# A minibinder against the aromatic pocket of a peptidylprolyl isomerase

The binder covered a pocket on its target, a peptidylprolyl isomerase, lined with aromatic and aliphatic side chains. Around the pocket, loops and helices formed a rim that mixed hydrophobic patches with charged residues. All structures and binding effects described here were predicted by computer, and none was measured experimentally.

Target sequence: MTVTVETLQAGDGQNFPKKGDTVSMHYVGTLLNGNKFDSSRDRGQPFQTKIGVGQVIKGWDEGVPQLSLGQKAKLTCTPDYAYGSRAMGNIIPANSTLIFEVELLKIN

Starting binder, 66 residues: ERRVEELSVEEIAEVFRRHGILLAEEFEKQAKAIEDPEAQRAYMREVVEAVRDYWRERGLGEFRLN

Folding the sequences together gives this model.
Amino acid sequence: MTVTVETLQAGDGQNFPKKGDTVSMHYVGTLLNGNKFDSSRDRGQPFQTKIGVGQVIKGWDEGVPQLSLGQKAKLTCTPDYAYGSRAMGNIIPANSTLIFEVELLKIN
Amino acid sequence: ERRVEELSVEEIAEVFRRHGILLAEEFEKQAKAIEDPEAQRAYMREVVEAVRDYWRERGLGEFRLN
């Protein structure tokens, strides 16, 4: 199991992103030790991306399509589903498991 | 295809944003806080290399600064 999806708040149960859809989301990303490394909520702007096409980390590409519109979820992404073996600047250590608390705000 | 040395911090961050790199804004913030130009440029090279390694590990091919 490489990305774990834990529902924090149910969505509509009907509208799920498809490959190539553009989603708008809020997220807060933390390391396993609890350190926050990124947050769209802190910026006050939802993050928008195509999903299922390799633009974002694999944990999102596989985890976000499991969410329905309005859902809040916790995604736990092992390194292979995050940034892998390479440290990302001074932000993400090598081989980090990443935790994202996400909210699916809009599809297309 | 442009090289790291040819682009400003802001230009590289914009390339990252266009390619969906979640950390683009944090990279830009950290780079701008580096006062020594040589150190700032070294940081940017390291970050671009990390993104290139990630792109290859993901199977997305060669990440290009365009």

The binder's loop between helices 1 and 2 placed L22 and L23 in the pocket, while helices 2 and 3 met the rim. Each round made replacements in the parent sequence, meaning the best design up to that point.

## Helix 2 and the pocket loop

Round 1 made F27->W in helix 2, where the phenylalanine lay against target M88 and I91. The replacement was expected to help and was kept. Tryptophan had the same partners, while the binder backbone at H19 and G20 gained hydrogen bonds to target Q55 and T49. The larger ring may have shifted how the loop sat.

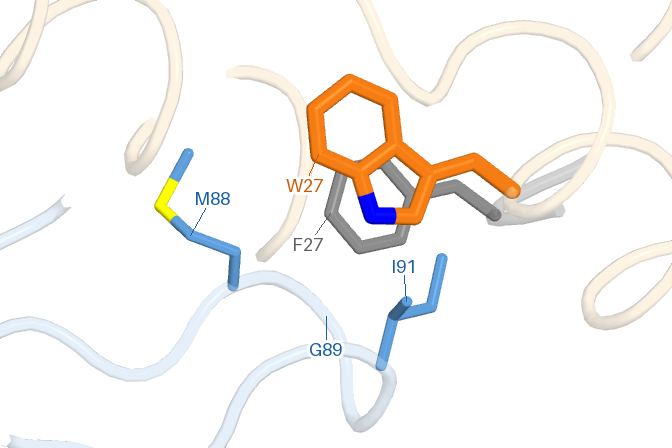
F27->W near target M88 and I91, with the old side chain gray, the new one orange and target residues blue. The close-ups each come from a single predicted structure, whose polar contacts are dashed; the description keeps to bonds found in a majority of the models.

Round 2 paired E26->I with D53->F. E26 had touched target I91 and the like-charged D38, and D53, in helix 3, had formed a salt bridge with target R86. The result was a predicted loss, and the pair was dropped. I26 still met target I91 and F53 met target R86, but losing the salt bridge may have outweighed any relief from repulsion.

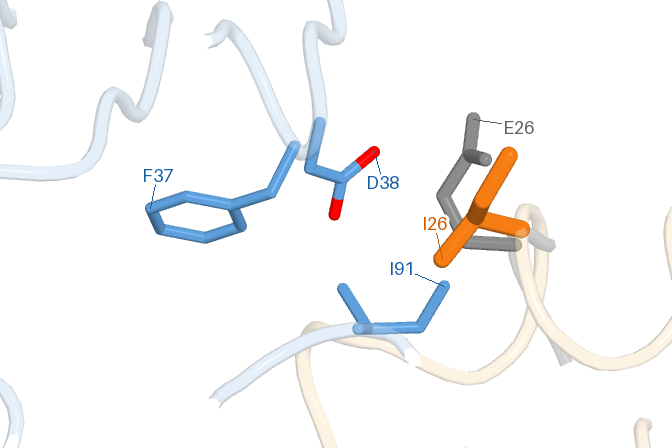
E26->I beside target F37, D38 and I91.

Round 3 tried L22->W and Y43->H. The leucine had sat among target Y27, F47, V56 and W60, and the helix 3 tyrosine against target G89. Expected to be a weaker binder, this variant was set aside. W22 reached more of the pocket, but binder L23 lost target F37, the hydrogen bonds from round 1 disappeared, and H43 only grazed the rim. The bulky indole perhaps displaced its neighbors.

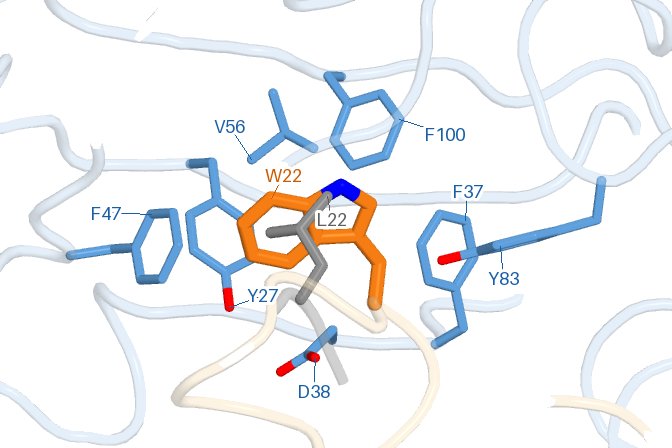
L22->W among target Y27, F37, F47, V56, Y83 and F100.

Round 4 introduced I21->L in the loop and Q30->R in helix 2. I21 had brushed target F47 and Q55, and Q30 had rested on target I91. A predicted gain brought both into the parent sequence. L21 stayed peripheral, whereas R30 added a hydrogen bond to the backbone of target N90. That bond possibly contributed, though neither replacement was tested alone.

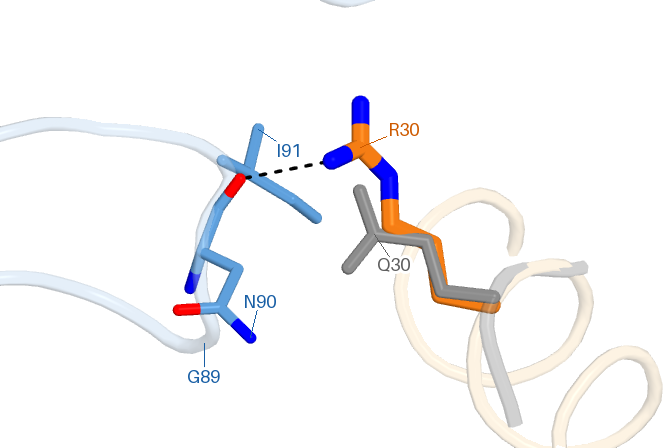
Q30->R alongside target G89, N90 and I91.

## The rim on either side of the pocket

Round 5 combined R30->G, at that contact with target N90 and I91, with L60->F, where the loop after helix 3 touched target G54. The pair was expected to hurt greatly and was discarded. No reliable placement of the binder emerged, so contacts could not explain the result. Glycine may have loosened helix 2, or phenylalanine may have crowded the rim.

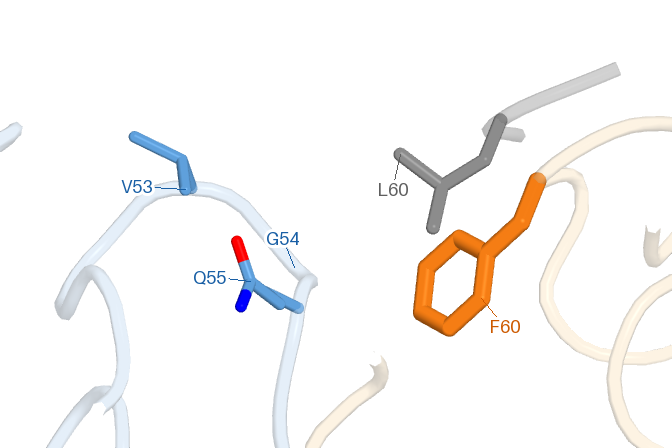
L60->F near target V53, G54 and Q55.

Round 6 made G20->N and R58->G. The G20 backbone had bonded to target T49. R58, in helix 3, had lain against target K58, bonded to the target's V56 backbone and formed a salt bridge with its D61. The predicted loss was large, and the parent sequence stood. N20 found a hydrogen bond to target Q55, but G58 held no stable contact, making the missing arginine the likelier cause.

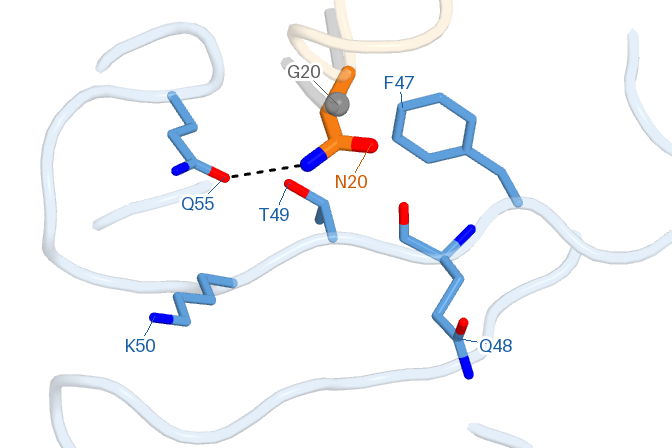
G20->N beside target F47, T49 and Q55.

## The pocket mouth and helix 3

Round 7 brought L23->F and E25->Q. L23 had contacted target F37, D38 and Y83, and E25, in helix 2, had leaned on target R43. This design was expected to be a stronger binder and became the parent sequence. F23 settled against target Y83, M88 and I92, Q25 hydrogen-bonded to target R43, and the binder's L22 backbone bonded to target Y83. The ring may have filled this hydrophobic wall better, and a neutral amide may have suited the nearby target D38, but their shares could not be separated.

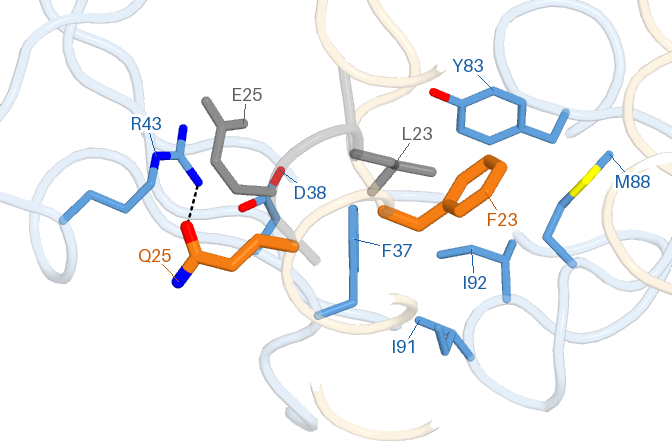
L23->F and E25->Q with target D38, R43, Y83, M88 and I92.

Round 8 altered helix 3 with Y54->F and E57->K. Y54 had touched target Y83 and M88, while E57 had skimmed target S85. The replacements were expected to hurt and were not kept. F54 retained only target Y83, and K57 remained marginal. Reduced packing or a positive charge near target R86 could have been responsible.

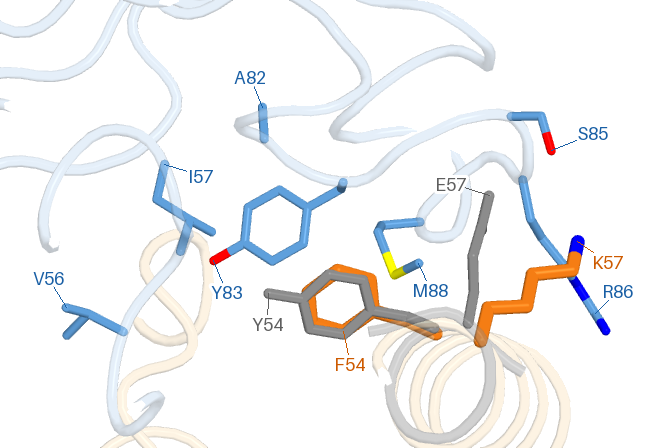
Y54->F and E57->K near target Y83, S85, R86 and M88.

Round 9 tested A50->G and L60->D. The helix 3 alanine had rested on target M88, and the leucine now only grazed target G54. A large predicted loss left the parent sequence unchanged. G50 scarcely reached target M88, and D60 lay against target G54. Glycine probably cost packing and helix stability, although the added charge might also have mattered.

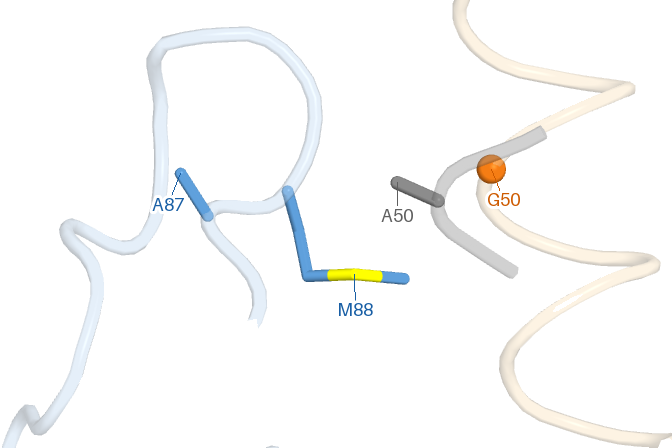
A50->G opposite target A87 and M88.

## The loop within the pocket

Round 10 made G20->I, at a position in light contact with target F47, Q55, V56 and Y83. Predicted binding was essentially unchanged, so glycine stayed. I20 nestled against target F47, Q55 and V56, but binder L22 lost target F47, suggesting that one contact had been traded for another.

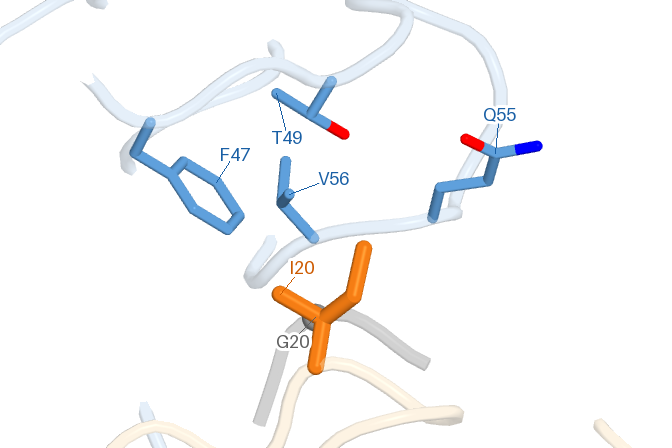
G20->I beside target F47, Q55 and V56.

Round 11 applied L22->M and F23->M. L22 had touched target F47, I57, W60 and F100, and F23 had touched target Y83, M88 and I92. The variant was expected to be a much weaker binder and was dropped. Both methionines found plenty of hydrophobic partners, but the backbone bond from position 22 moved from target Y83 to Y27. Flexible side chains may have fixed the loop less firmly.

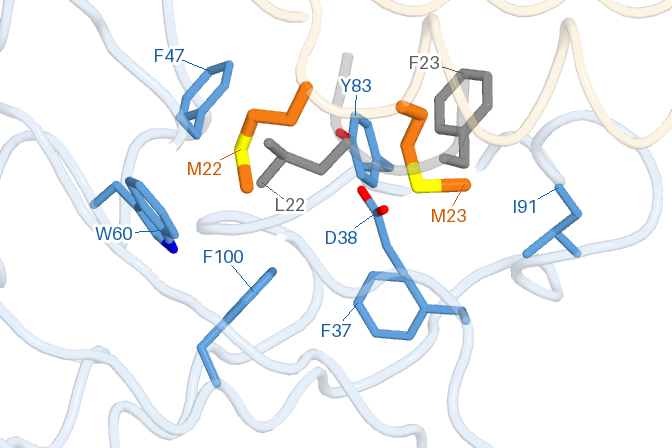
L22->M and F23->M among target F37, F47, W60, Y83 and F100.

Round 12 replaced the same two pocket residues through L22->P and F23->P. The predicted loss was severe, and neither was retained. No dependable bound structure was obtained. Proline restricts the backbone and lacks an amide hydrogen, so two in succession plausibly distorted the loop.

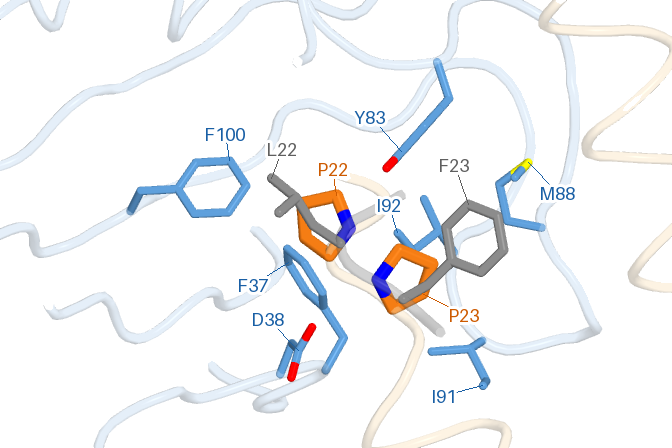
L22->P and F23->P near target F37, Y83, I92 and F100.

## The helices flanking the loop

Round 13 joined R17->K in helix 1 with E26->D. R17 had brushed target F47, and E26 had lain on target I91. The pair was expected to hurt badly and was rejected. K17 had no lasting contact, while D26 still met target I91. These modest contact changes did not explain the size of the effect, though aspartate's poorer fit to helices might have contributed.

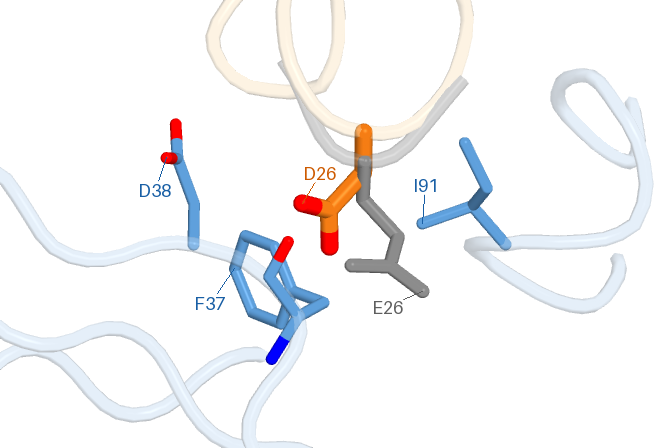
E26->D beside target F37, D38 and I91.

Round 14 tried G20->V at the lightly engaged pocket edge, together with R30->H, where arginine had met target N90 and I91. Little change in binding was predicted, and the parent sequence remained. V20 touched target F47 and V56, again as binder L22 lost target F47. H30 kept target I91 without the hydrogen bond to its neighbor, so that bond was apparently either dispensable or compensated.

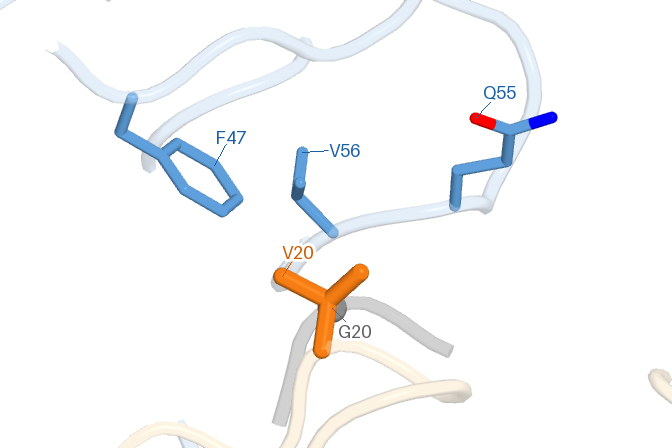
G20->V near target F47, Q55 and V56.

Round 15 made Q25->M, replacing the amide that hydrogen-bonded to target R43. Weaker binding was expected, so glutamine stayed. Methionine lay against target D38 and gave up the bond, which suggested that this charged patch preferred a polar partner.

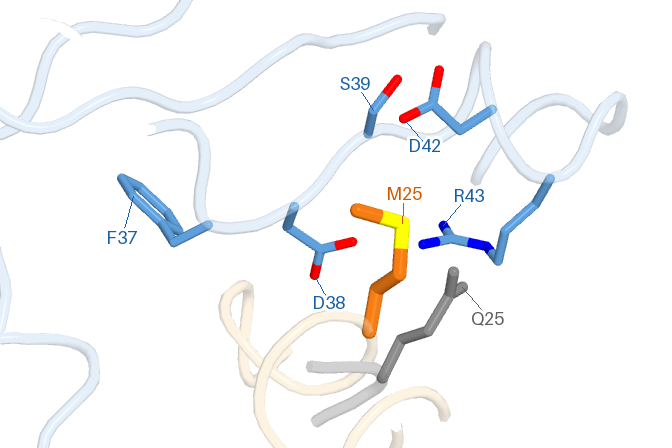
Q25->M with target D38, S39, D42 and R43.

Round 16 combined H19->K in helix 1 with W27->F. H19 had skimmed target Q55, and W27 had rested on target I91. The pair gave a predicted gain and was carried forward. Both new residues kept those contacts, while the binder's F23 backbone gained a hydrogen bond to target D38. The cause was unclear: lysine may have helped, or tryptophan's earlier advantage may have faded as its neighbors changed.

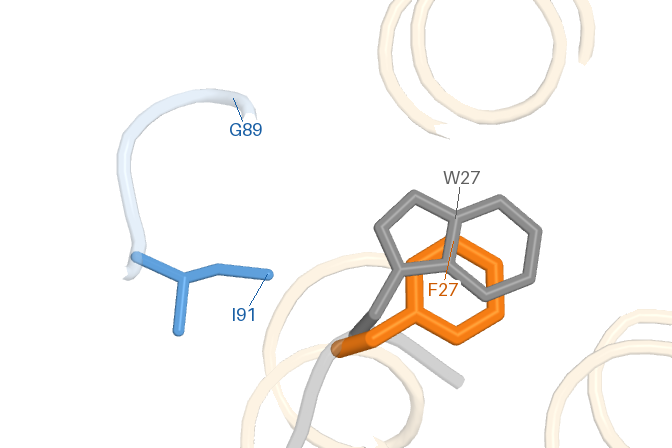
W27->F beside target G89 and I91.

Round 17 tested K19->F and Y54->M. K19 had only brushed target Q55, whereas Y54 had pressed against target Y83. A much weaker binder was expected, and both replacements were discarded. F19 remained peripheral and M54 touched target Y83 and M88, but binder R58 lost target K58 and switched its backbone partner from target V56 to A82. The tyrosine may have helped position helix 3.

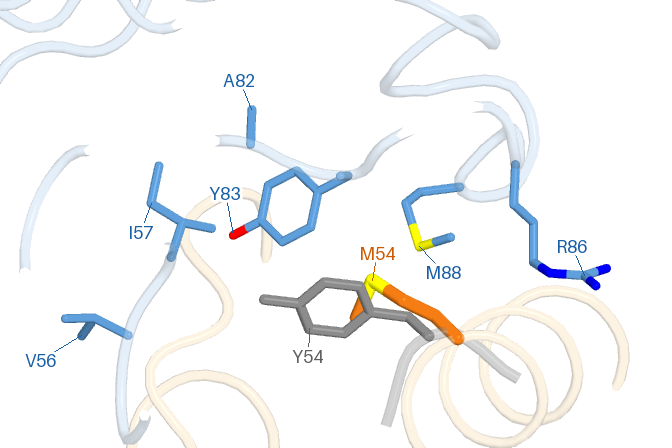
Y54->M among target V56, A82, Y83 and M88.

## The whole interface

The best design came from round 16 and was expected to be a far stronger binder than the start. It carried H19->K, I21->L, L23->F, E25->Q and Q30->R, with position 27 back at phenylalanine.

Final binder: ERRVEELSVEEIAEVFRRKGLLFAQEFEKRAKAIEDPEAQRAYMREVVEAVRDYWRERGLGEFRLN

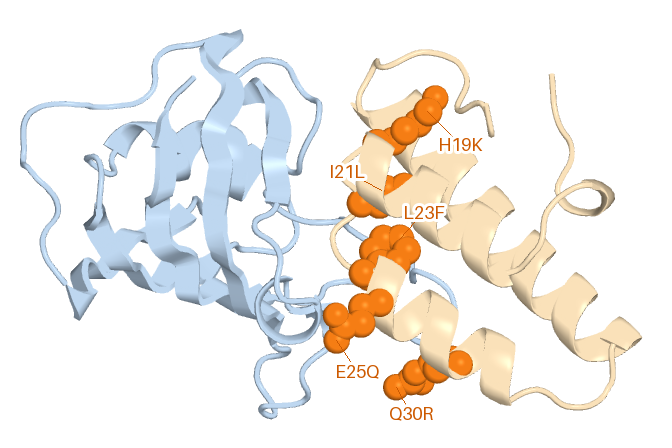
The final complex, with the target pale blue, the binder pale orange and side chains that differ from the start as orange spheres.

In the pocket, the predictions favored leucine at binder position 22, against target Y27, F47, I57, W60 and F100, and phenylalanine at 23, against target Y83, M88, I91 and I92. On helix 2 they favored a polar amide at 25 for target R43 and an aromatic ring at 27 for target I91, with arginine at 30 reaching target N90. On helix 3, the preferred designs kept A50 on target M88, Y54 on target Y83, and salt bridges from D53 to target R86 and from R58 to target D61.

Hydrophobic bulk at binder position 20 brought no predicted benefit, and methionine at 25 was disfavored. The remaining warnings came from paired replacements and were therefore less certain for any one position. The predictions argued against tryptophan at 22, methionines or prolines at 22 and 23, glycine at helical contacts, aspartate at 26, replacing Y54, and removing either salt bridge.